# Reading an antibody interface on a lipocalin-family protein

The surface in question is a mostly nonpolar patch with charged edges. Strand residues I11, L13, Y18, L55 and F81 of the target supply the greasy area, while E14, D16, N58 and R103 bring charge and polarity around it. The target is an arthropod member of the lipocalin / cytosolic fatty-acid binding protein family, whose barrel folds typically hold small hydrophobic molecules.

Target: MGNAATPTVEITLEGDTYAMKTITAFKTTEIKFKLGEEFEETTADGRVVKSTVTLDGNKMTHSQVGDKEKKEKDSVLLREFTDTEMLMECKVDDIVSKRVYKRQD

The binder is an antibody Fv, numbered sequentially along each chain. Heavy-chain V53, L54, F56 and M57 cover the nonpolar patch. Light-chain F32, K50 and L92 sit near G15, D16 and E14.

Starting design: VH: EVKLQESGGGLVQPGGSLKLSCATSGFDISKYDLYWVRQTPEKRLEWVAYIGVLVFMKYYPDTVKGRFTISRDNAKNTLYLQMSRLKSEDTAMYYCARSGYGNQPAYWGQGTTVTVSS VL: DIVLTQSPSSLSASLGDTITITCHASQNVKDFLSWYQQKPGNIPKLLIYKASNLHTGVPSRFSGSGSGTGFTLTISSLQPEDIATYYCQQHLSQPRTFGGGTKLEIK

In silico complex, binder last:
Amino acid sequence: MGNAATPTVEITLEGDTYAMKTITAFKTTEIKFKLGEEFEETTADGRVVKSTVTLDGNKMTHSQVGDKEKKEKDSVLLREFTDTEMLMECKVDDIVSKRVYKRQD
Amino acid sequence: EVKLQESGGGLVQPGGSLKLSCATSGFDISKYDLYWVRQTPEKRLEWVAYIGVLVFMKYYPDTVKGRFTISRDNAKNTLYLQMSRLKSEDTAMYYCARSGYGNQPAYWGQGTTVTVSS
Amino acid sequence: DIVLTQSPSSLSASLGDTITITCHASQNVKDFLSWYQQKPGNIPKLLIYKASNLHTGVPSRFSGSGSGTGFTLTISSLQPEDIATYYCQQHLSQPRTFGGGTKLEIK
Repeated sequence: MGNAATPTVEITLEGDTYAMKTITAFKTTEIKFKLGEEFEETTADGRVVKSTVTLDGNKMTHSQVGDKEKKEKDSVLLREFTDTEMLMECKVDDIVSKRVYKRQD
Repeated sequence: EVKLQESGGGLVQPGGSLKLSCATSGFDISKYDLYWVRQTPEKRLEWVAYIGVLVFMKYYPDTVKGRFTISRDNAKNTLYLQMSRLKSEDTAMYYCARSGYGNQPAYWGQGTTVTVSS
Repeated sequence: DIVLTQSPSSLSASLGDTITITCHASQNVKDFLSWYQQKPGNIPKLLIYKASNLHTGVPSRFSGSGSGTGFTLTISSLQPEDIATYYCQQHLSQPRTFGGGTKLEIK
């Protein structure tokens, strides 16, 4: 797969609600959340999960708990932010994938 | 005990630059949003800079955008405000502040005075 | 920018009185409205956050109410130490803004 465009992330805050937009060559997704408060989202692979986002300094933990009755898996997205990039690690069971996003100005 | 203390103010001519520092203690600076707020001689309060826990989240009002830069050094427990192209209307007492539960300036420093005059 | 208009700009009241100060926002700020007290010669101090929540250490004679565009700070049983200027501040939207202040004097 050729690298047609560098993926980017845009984060904003209104009041106490974060909006995080991720932009790839193929799609743009957005989630909105308050830190530490559970919310519902649909993952890229179609799971409807219960999610919680927390921060520890520049490290963001995004937990996704799957529907146990449908045997849908849990996932954890770990995001570490620098001045110019976001490094994302997605963990499902023992499988780990990593991706780098550029900051959206 | 949450403490913030500003320094670096002084008298400067129009067009000049100053860098303010805010030393903090009693909390983990990396876990809070931080602010600079100024109070004019007329006692009007103006927010002038915001930096988030995610340090790339920085915001400024139009009155200072492009002239002021907020930054933080979490390892040194210090917040900064770099001011350039200063104008007489920038004369004020400058406070640093830490967020509270509602994400508002909840704990304030003692302030440092900036005077911009010929 | 969201403009906050405080009323009155100043008032004079007697010890033991109950007074109210209003803050009108030019746009809906939900409950993201805080109140600050600044006594003469002192730094601003947070009193009320999220419209109605007392900050730690603030006497219960202070209360806040309102949502959207209209907000009220109420001070009951006025004490001599309540001599101050009071400011509202919205923190929903950037740029964050303050009201012009209300100066309270006690007869």

All structures and outcomes here are computed by a prediction model; none has been measured in a lab. Each variant is compared with the incumbent, the best design so far.

## 1. Heavy-chain S30N/M57L/Q104E with light-chain L92N

Heavy-chain M57 lies across target I11, T12, L13 and Y18. Light-chain L92 rests on E14 and shares a backbone-to-backbone hydrogen bond with G15. Heavy-chain S30 only grazes G57, and Q104 has no steady contact.

The calculation neither favors nor disfavors this variant, so the incumbent stays. L57 keeps only L13, and N92 keeps the G15 hydrogen bond but leaves E14. Heavy-chain Y59 gains a side-chain hydrogen bond to the backbone of L13, which may offset some of the loss.

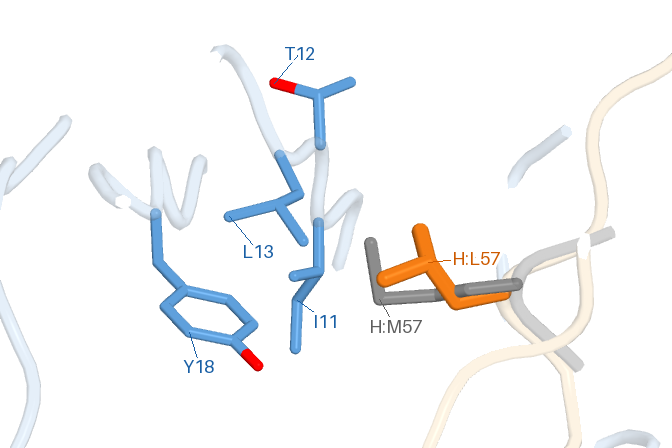
Heavy-chain M57L near target I11, T12, L13 and Y18, with the old side chain gray, the new one orange and target residues blue. In every panel, a dashed line is a polar contact in that particular model; only those that persist from model to model count as bonds in the text.

## 2. Light-chain F32H/H91K

Light-chain F32 packs against target G15 and D16; H91 makes only slight contact with G15.

This variant is strongly disfavored by the calculation, and the incumbent stays. The model settles on no reliable placement, so there are no new contacts to interpret. One possible factor is the exchange of a nonpolar ring for a more polar one at position 32, but the two swaps cannot be separated.

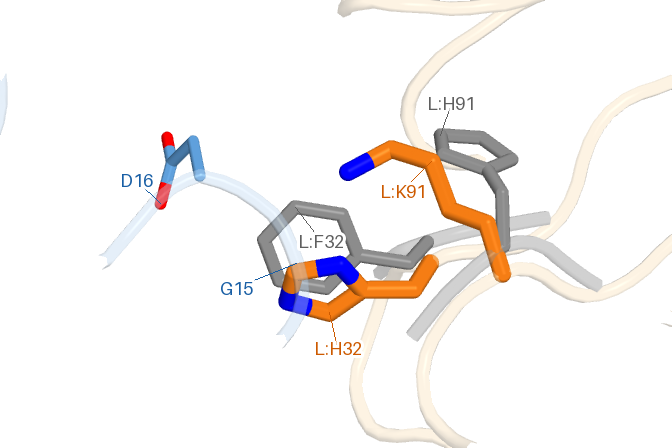
Light-chain F32H and H91K, laid onto the earlier design's pose, near target G15 and D16.

## 3. Heavy-chain Y50F/L54S

Heavy-chain L54 is buried against target L55, N58 and F81, while Y50 just brushes L13.

The calculation disfavors the pair, and the incumbent is kept. F50 now packs on L13, and F56 adds contacts with L55 and N58 plus a backbone hydrogen bond to R103. S54, however, merely skims Y18, L55 and G57. Serine is small and polar, so lost nonpolar contact at 54 is a plausible cause.

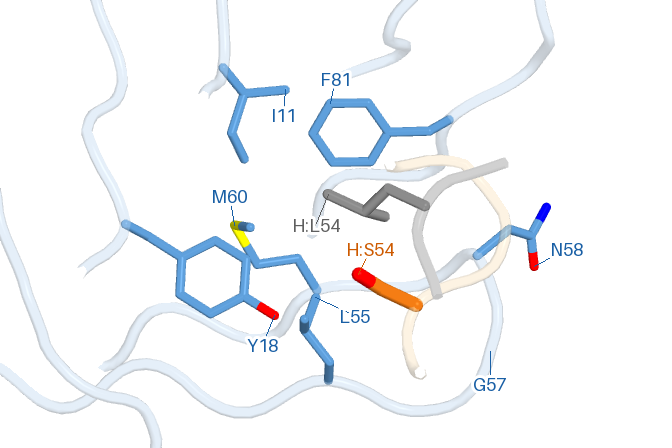
Heavy-chain L54S among target residues including L55, N58 and F81.

## 4. Heavy-chain V55I/F56Y with light-chain F32L

Heavy-chain F56 contacts target I11, F81 and R103, and V55 lightly touches D83. Light-chain F32 again covers G15 and D16.

Strongly disfavored by the calculation, this variant leaves the incumbent in place. Its predicted pose is too uncertain to read. Leucine at light-chain 32 is nonpolar but not aromatic, so the missing ring may matter; the heavy-chain swaps are equally open to suspicion.

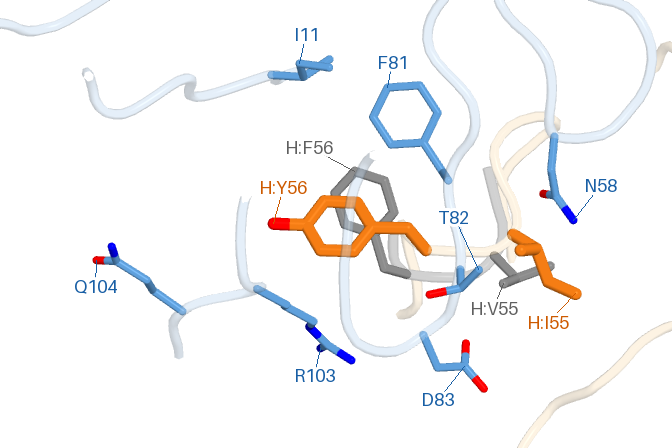
Heavy-chain V55I and F56Y near target F81, D83 and R103.

## 5. Heavy-chain K31L with light-chain S93D

Heavy-chain K31 skirts target D56, and light-chain S93 skirts E14.

The variant is disfavored by the calculation, so the incumbent remains. L31 still makes only marginal contact, now with D56 and G57, and D93 places a negative charge near the negative E14. Charge offers a likely reason on both chains: one swap removes a positive group near an acid, and the other adds an acid near an acid.

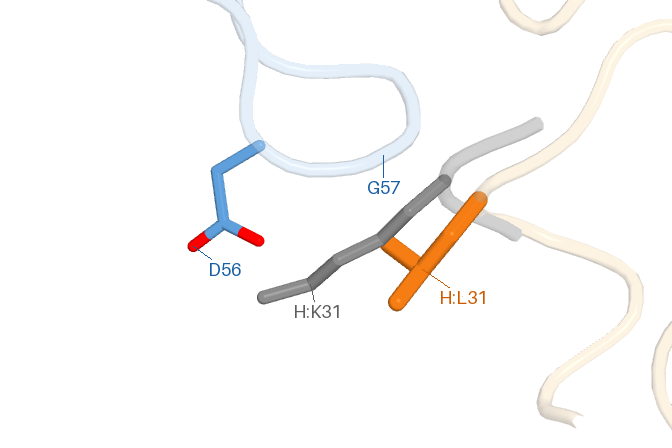
Heavy-chain K31L near target D56 and G57.

## 6. Heavy-chain N103R with light-chain L92Q

Heavy-chain N103 has slight contact with target L13 and G15. Light-chain L92 packs on E14 and holds the backbone hydrogen bond with G15.

Here the calculation favors the variant, which becomes the new incumbent. R103 forms a hydrogen bond to target Y18, and Q92 retains the G15 bond while giving up E14. Heavy-chain V55 also gains packing and a backbone hydrogen bond at N58, and F56 reaches V9. Arginine's long polar side chain may help, though the swaps are not tested apart.

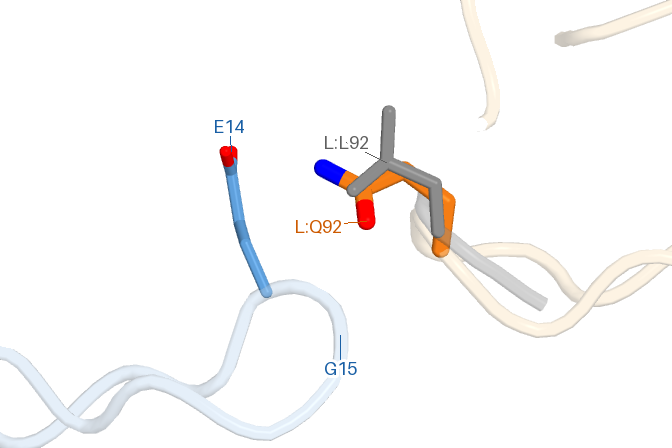
Light-chain L92Q near target E14 and G15.

## 7. Heavy-chain Y50E/F56Y

In the incumbent, heavy-chain F56 packs against target V9, F81, T84, E85 and R103. Y50 has only light contact with L13.

The calculation disfavors this variant; the incumbent carries on. Y56 gains side-chain hydrogen bonds to the backbones of V9 and Q104 and touches I11, but leaves T84 and E85. E50 has no steady contact, and M57 loses L13. Light-chain S93 gains a hydrogen bond to E14. An acid beside nonpolar L13 is a poor match, which may outweigh the new hydrogen bonds.

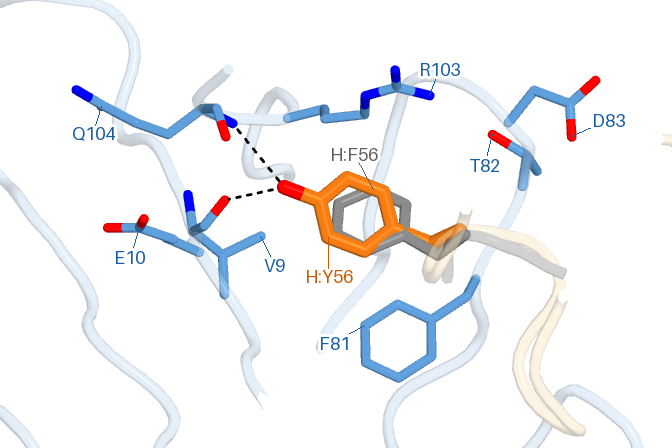
Heavy-chain F56Y near target V9, F81, R103 and Q104.

## 8. Heavy-chain L54F with light-chain F32N/Q92E

Heavy-chain L54 packs on target L55, N58 and F81. Light-chain F32 lies against G15 and D16, and Q92 shares its backbone hydrogen bond with G15.

By a wide margin, the calculation disfavors the trio, and the incumbent stands. With no dependable pose, the new contacts are unknown. An acid at light-chain 92 could suffer from nearby E14, but any of the three swaps might be responsible.

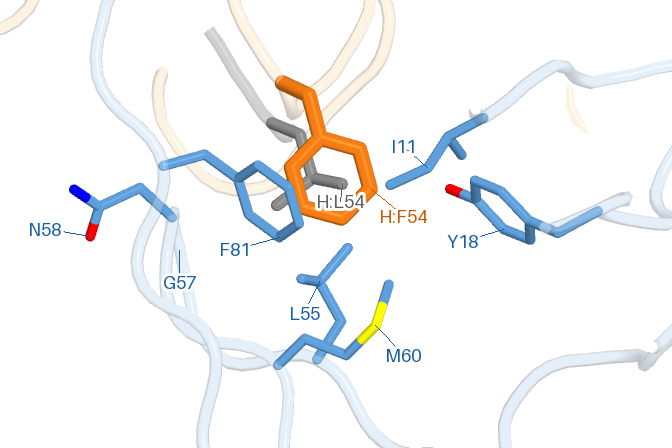
Heavy-chain L54F among target residues including L55, N58 and F81.

## 9. Heavy-chain V55S/K58R/Y59F

Heavy-chain V55 packs on target N58, T82 and D83, with a backbone hydrogen bond to N58. K58 forms a salt bridge with D83, and Y59 brushes I11, T12 and L13.

This variant is favored by the calculation and becomes the incumbent. S55 keeps only faint contact with N58 and D83. The R58 side chain hydrogen-bonds to the backbone of D83, and its own backbone bonds to R103, despite the like charge nearby. F59 packs on T12, and light-chain H91 gains a backbone hydrogen bond with G15. Yet K31 loses a salt bridge with D56, V53 leaves L55 and M57 leaves L13. Such mixed contacts do not explain the gain.

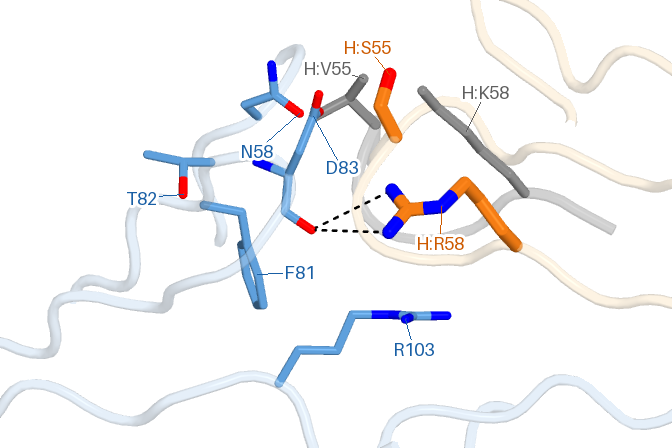
Heavy-chain V55S and K58R near target N58, D83 and R103.

## 10. Heavy-chain K31R/Y50V/F56E with light-chain F32Y

Heavy-chain F56 now spans target V9, I11, F81, T84, E85 and R103, with a backbone hydrogen bond to R103. K31 and Y50 lightly touch D56 and L13, while light-chain F32 packs on G15 and D16.

The result is strongly disfavored by the calculation, leaving the incumbent unchanged. No trustworthy pose emerges. Putting a negative charge among nonpolar residues and close to E85 is a likely problem at 56, although four swaps are mixed together.

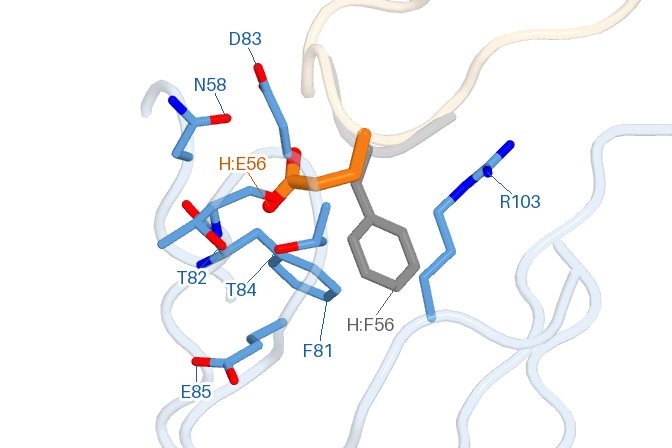
Heavy-chain F56E, laid onto the earlier design's pose, near target F81, E85 and R103.

## 11. Heavy-chain F56Q/R58H with light-chain H91A

Heavy-chain F56 has the same broad contacts as before. R58 bonds through its side chain to the D83 backbone and through its own backbone to R103. Light-chain H91 has a backbone hydrogen bond with G15.

The calculation strongly disfavors this variant, and the incumbent holds. Again the placement is unreliable. Glutamine is uncharged but polar and lacks an aromatic ring, so it may serve the nonpolar patch poorly; the other swaps could contribute.

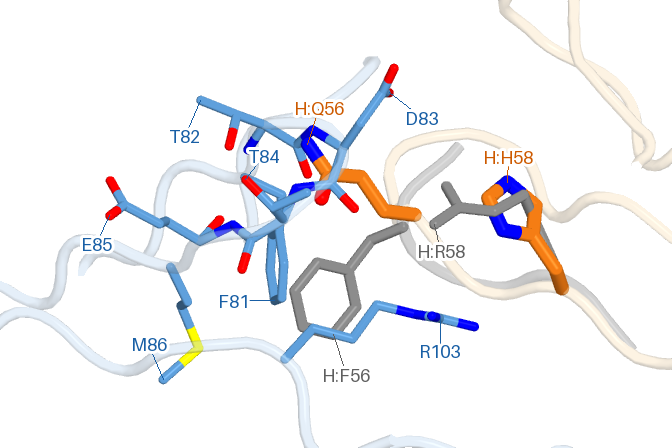
Heavy-chain F56Q and R58H, laid onto the earlier design's pose, near target F81, D83 and R103.

## 12. Heavy-chain V53L/S55L/M57I/F59I

Heavy-chain M57 packs on target I11, T12 and Y18, F59 on T12, and V53 on G57. S55 has only faint contact with N58 and D83.

Large and unfavorable is the calculated verdict: the variant is strongly disfavored, and the incumbent stays. I57 keeps I11 and Y18, L53 and L55 barely reach G57 and F81, and I59 finds no steady partner. R58 loses its side-chain bond to D83, though light-chain Q94 gains one to the L13 backbone. Greasiness alone does not secure contact; the lost ring at 59 may matter.

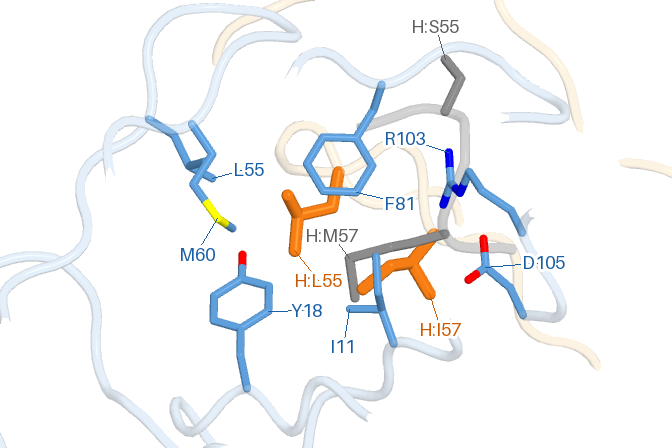
Heavy-chain S55L and M57I near target I11, Y18 and F81.

## 13. Heavy-chain S99G/Y101N with light-chain Q94L/R96W

Light-chain Q94 and R96 both graze target L13. Heavy-chain S99 and Y101 have no steady contact with the target.

The calculation favors this variant, making it the incumbent. W96 packs on L13, where heavy-chain Y50, M57 and F59 now join it. L94 still only grazes L13, and G99 and N101 remain without contact. M57 leaves T12, and light-chain H91 loses its G15 bond. A large aromatic side chain suits nonpolar L13, a likely but unisolated source of the gain.

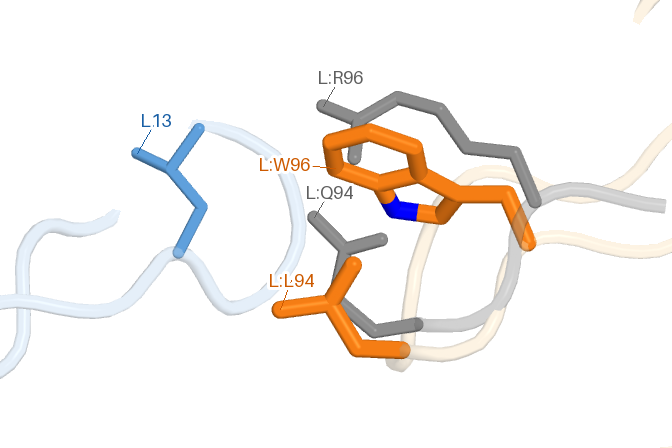
Light-chain Q94L and R96W near target L13.

## 14. Heavy-chain M57L/F59Y with light-chain L94F

Heavy-chain M57 packs on target I11, L13 and Y18, and F59 on I11, T12 and L13. Light-chain L94 skims L13.

This variant is disfavored by the calculation, so the incumbent stays. L57 loses L13, while Y59 trades its packing for a side-chain hydrogen bond to the L13 backbone. F94 still only skims L13. V53 regains G57, S55 gains a backbone bond to N58, and R103 packs on D16, but F56 leaves V9, T84 and E85. Reduced nonpolar contact is a reasonable explanation.

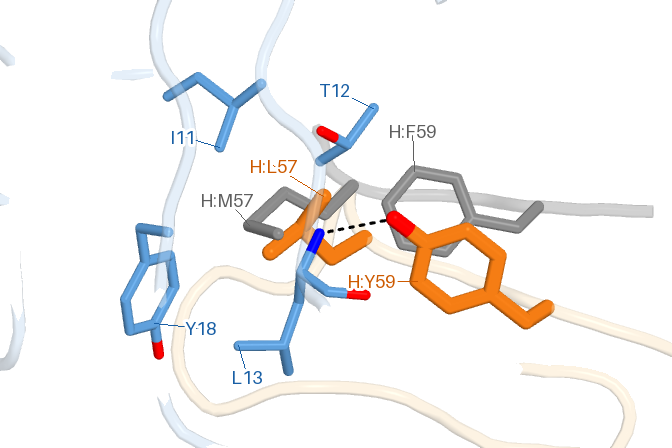
Heavy-chain M57L and F59Y near target I11, T12, L13 and Y18.

## 15. Heavy-chain M57L/F59Y/P105M with light-chain Q92N

Heavy-chain M57 and F59 start from the same packing as in the previous variant. P105 has no steady contact, and light-chain Q92 holds its G15 backbone bond.

The calculation strongly disfavors the combination; the incumbent is retained. L57 again misses L13. Y59 packs on L13 and bonds to the I11 backbone, M105 touches nothing steadily, and N92 keeps the G15 bond. R103 gains hydrogen bonds to the G15 backbone and, from its own backbone, to D16, which it also packs against. F56, though, loses V9, I11 and T84. Polar gains may not repay that nonpolar loss.

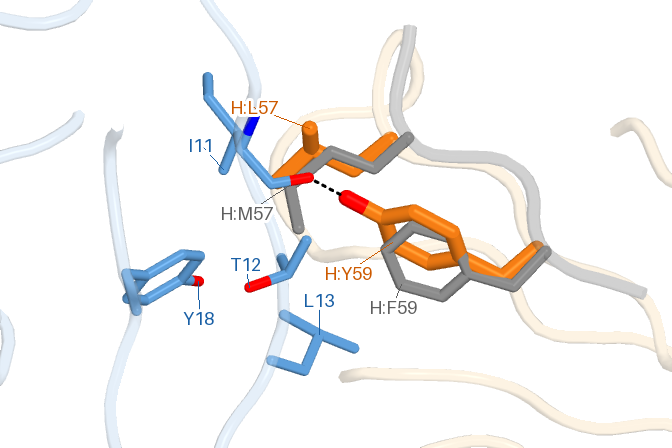
Heavy-chain M57L and F59Y near target I11, T12, L13 and Y18.

## 16. Heavy-chain F59Y with light-chain L94G

Heavy-chain F59 packs on target I11, T12 and L13; light-chain L94 brushes L13.

Strong disfavor is again the calculation's answer, and the incumbent does not change. Y59 has a side-chain hydrogen bond to the I11 backbone but no longer packs there, and G94 has no contact. Salt bridges appear from K31 to D56 and R58 to D83, while Y50 leaves L13 and F56 leaves V9 and T84. Tyrosine's added polarity may fit this nonpolar spot less well.

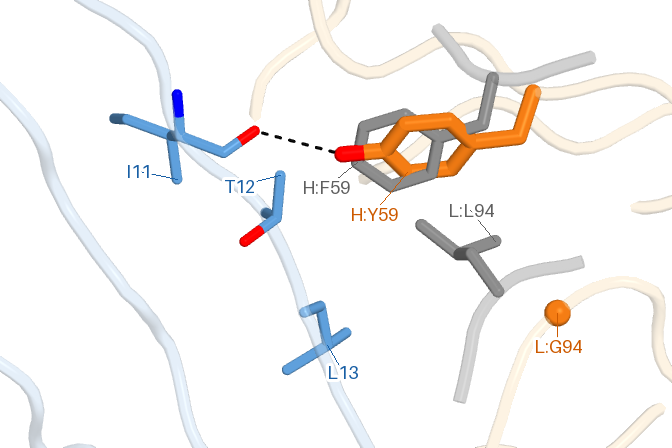
Heavy-chain F59Y and light-chain L94G near target I11, T12 and L13.

## 17. Heavy-chain Y50A with light-chain Q92E/L94I

Heavy-chain Y50 packs on target L13, light-chain L94 grazes it, and Q92 holds the backbone bond with G15.

The variant is strongly disfavored by the calculation, and the incumbent stays. A50 and I94 have no steady contact. E92 keeps the G15 bond but sits near like-charged E14. F59 and W96 both lose L13, despite a new S55 backbone bond to N58 and an R58 salt bridge with D83. Alanine's small size and the repeated acid are both plausible faults.

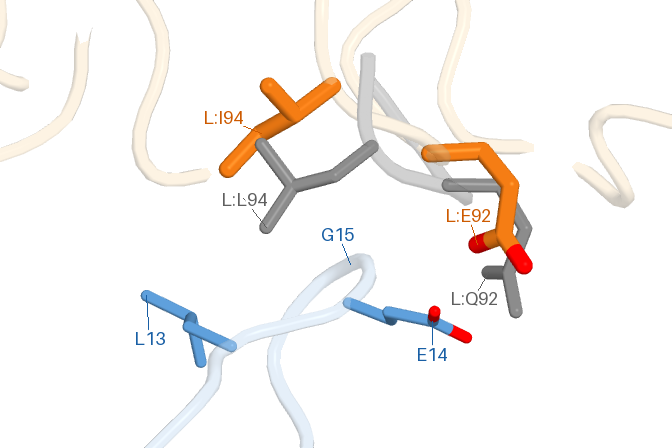
Light-chain Q92E and L94I near target L13, E14 and G15.

## What this target wants from a binder

The overall best is the variant from section 13, strongly favored over the starting design by the calculation.

Final design: VH: EVKLQESGGGLVQPGGSLKLSCATSGFDISKYDLYWVRQTPEKRLEWVAYIGVLSFMRFYPDTVKGRFTISRDNAKNTLYLQMSRLKSEDTAMYYCARGGNGRQPAYWGQGTTVTVSS VL: DIVLTQSPSSLSASLGDTITITCHASQNVKDFLSWYQQKPGNIPKLLIYKASNLHTGVPSRFSGSGSGTGFTLTISSLQPEDIATYYCQQHQSLPWTFGGGTKLEIK

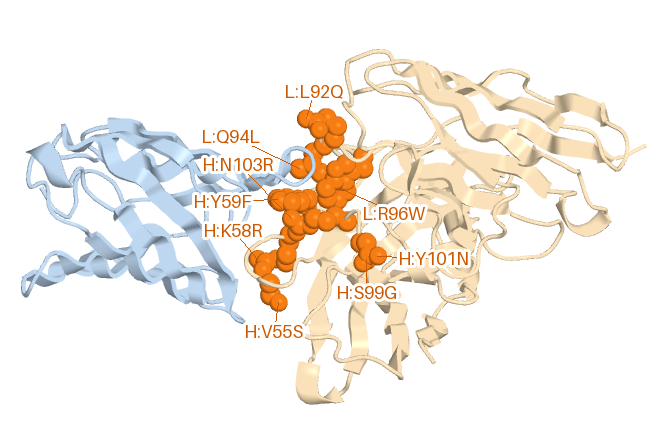
The whole final complex, with the target pale blue, the binder pale orange and side chains that differ from the start shown as orange spheres.

The predictions favor a nonpolar heavy-chain core. Position 56 wants phenylalanine against V9, I11 and F81: tyrosine, glutamate and glutamine all appear in disfavored variants. Leucine at 54 suits L55 and F81, where serine and phenylalanine both fare worse in company. Methionine at 57 is the safer choice, since leucine is level once but later sits in disfavored variants. At 59, phenylalanine is preferred over tyrosine or isoleucine, though never tested alone.

Around L13, tryptophan at light-chain 96 and tyrosine at heavy-chain 50 add contact. Light-chain 32 favors phenylalanine beside G15 and D16; every replacement tried there belongs to a strongly disfavored variant. At the polar edge, arginine at heavy-chain 58 and 103 supplies hydrogen bonds, and glutamine at light-chain 92 is compatible with the G15 backbone bond.

Avoid acids near E14, and avoid trading nonpolar packing for a hydrogen bond without checking what neighboring residues lose. Because every variant combines swaps, these are preferences of the predictions, not proven effects of single residues.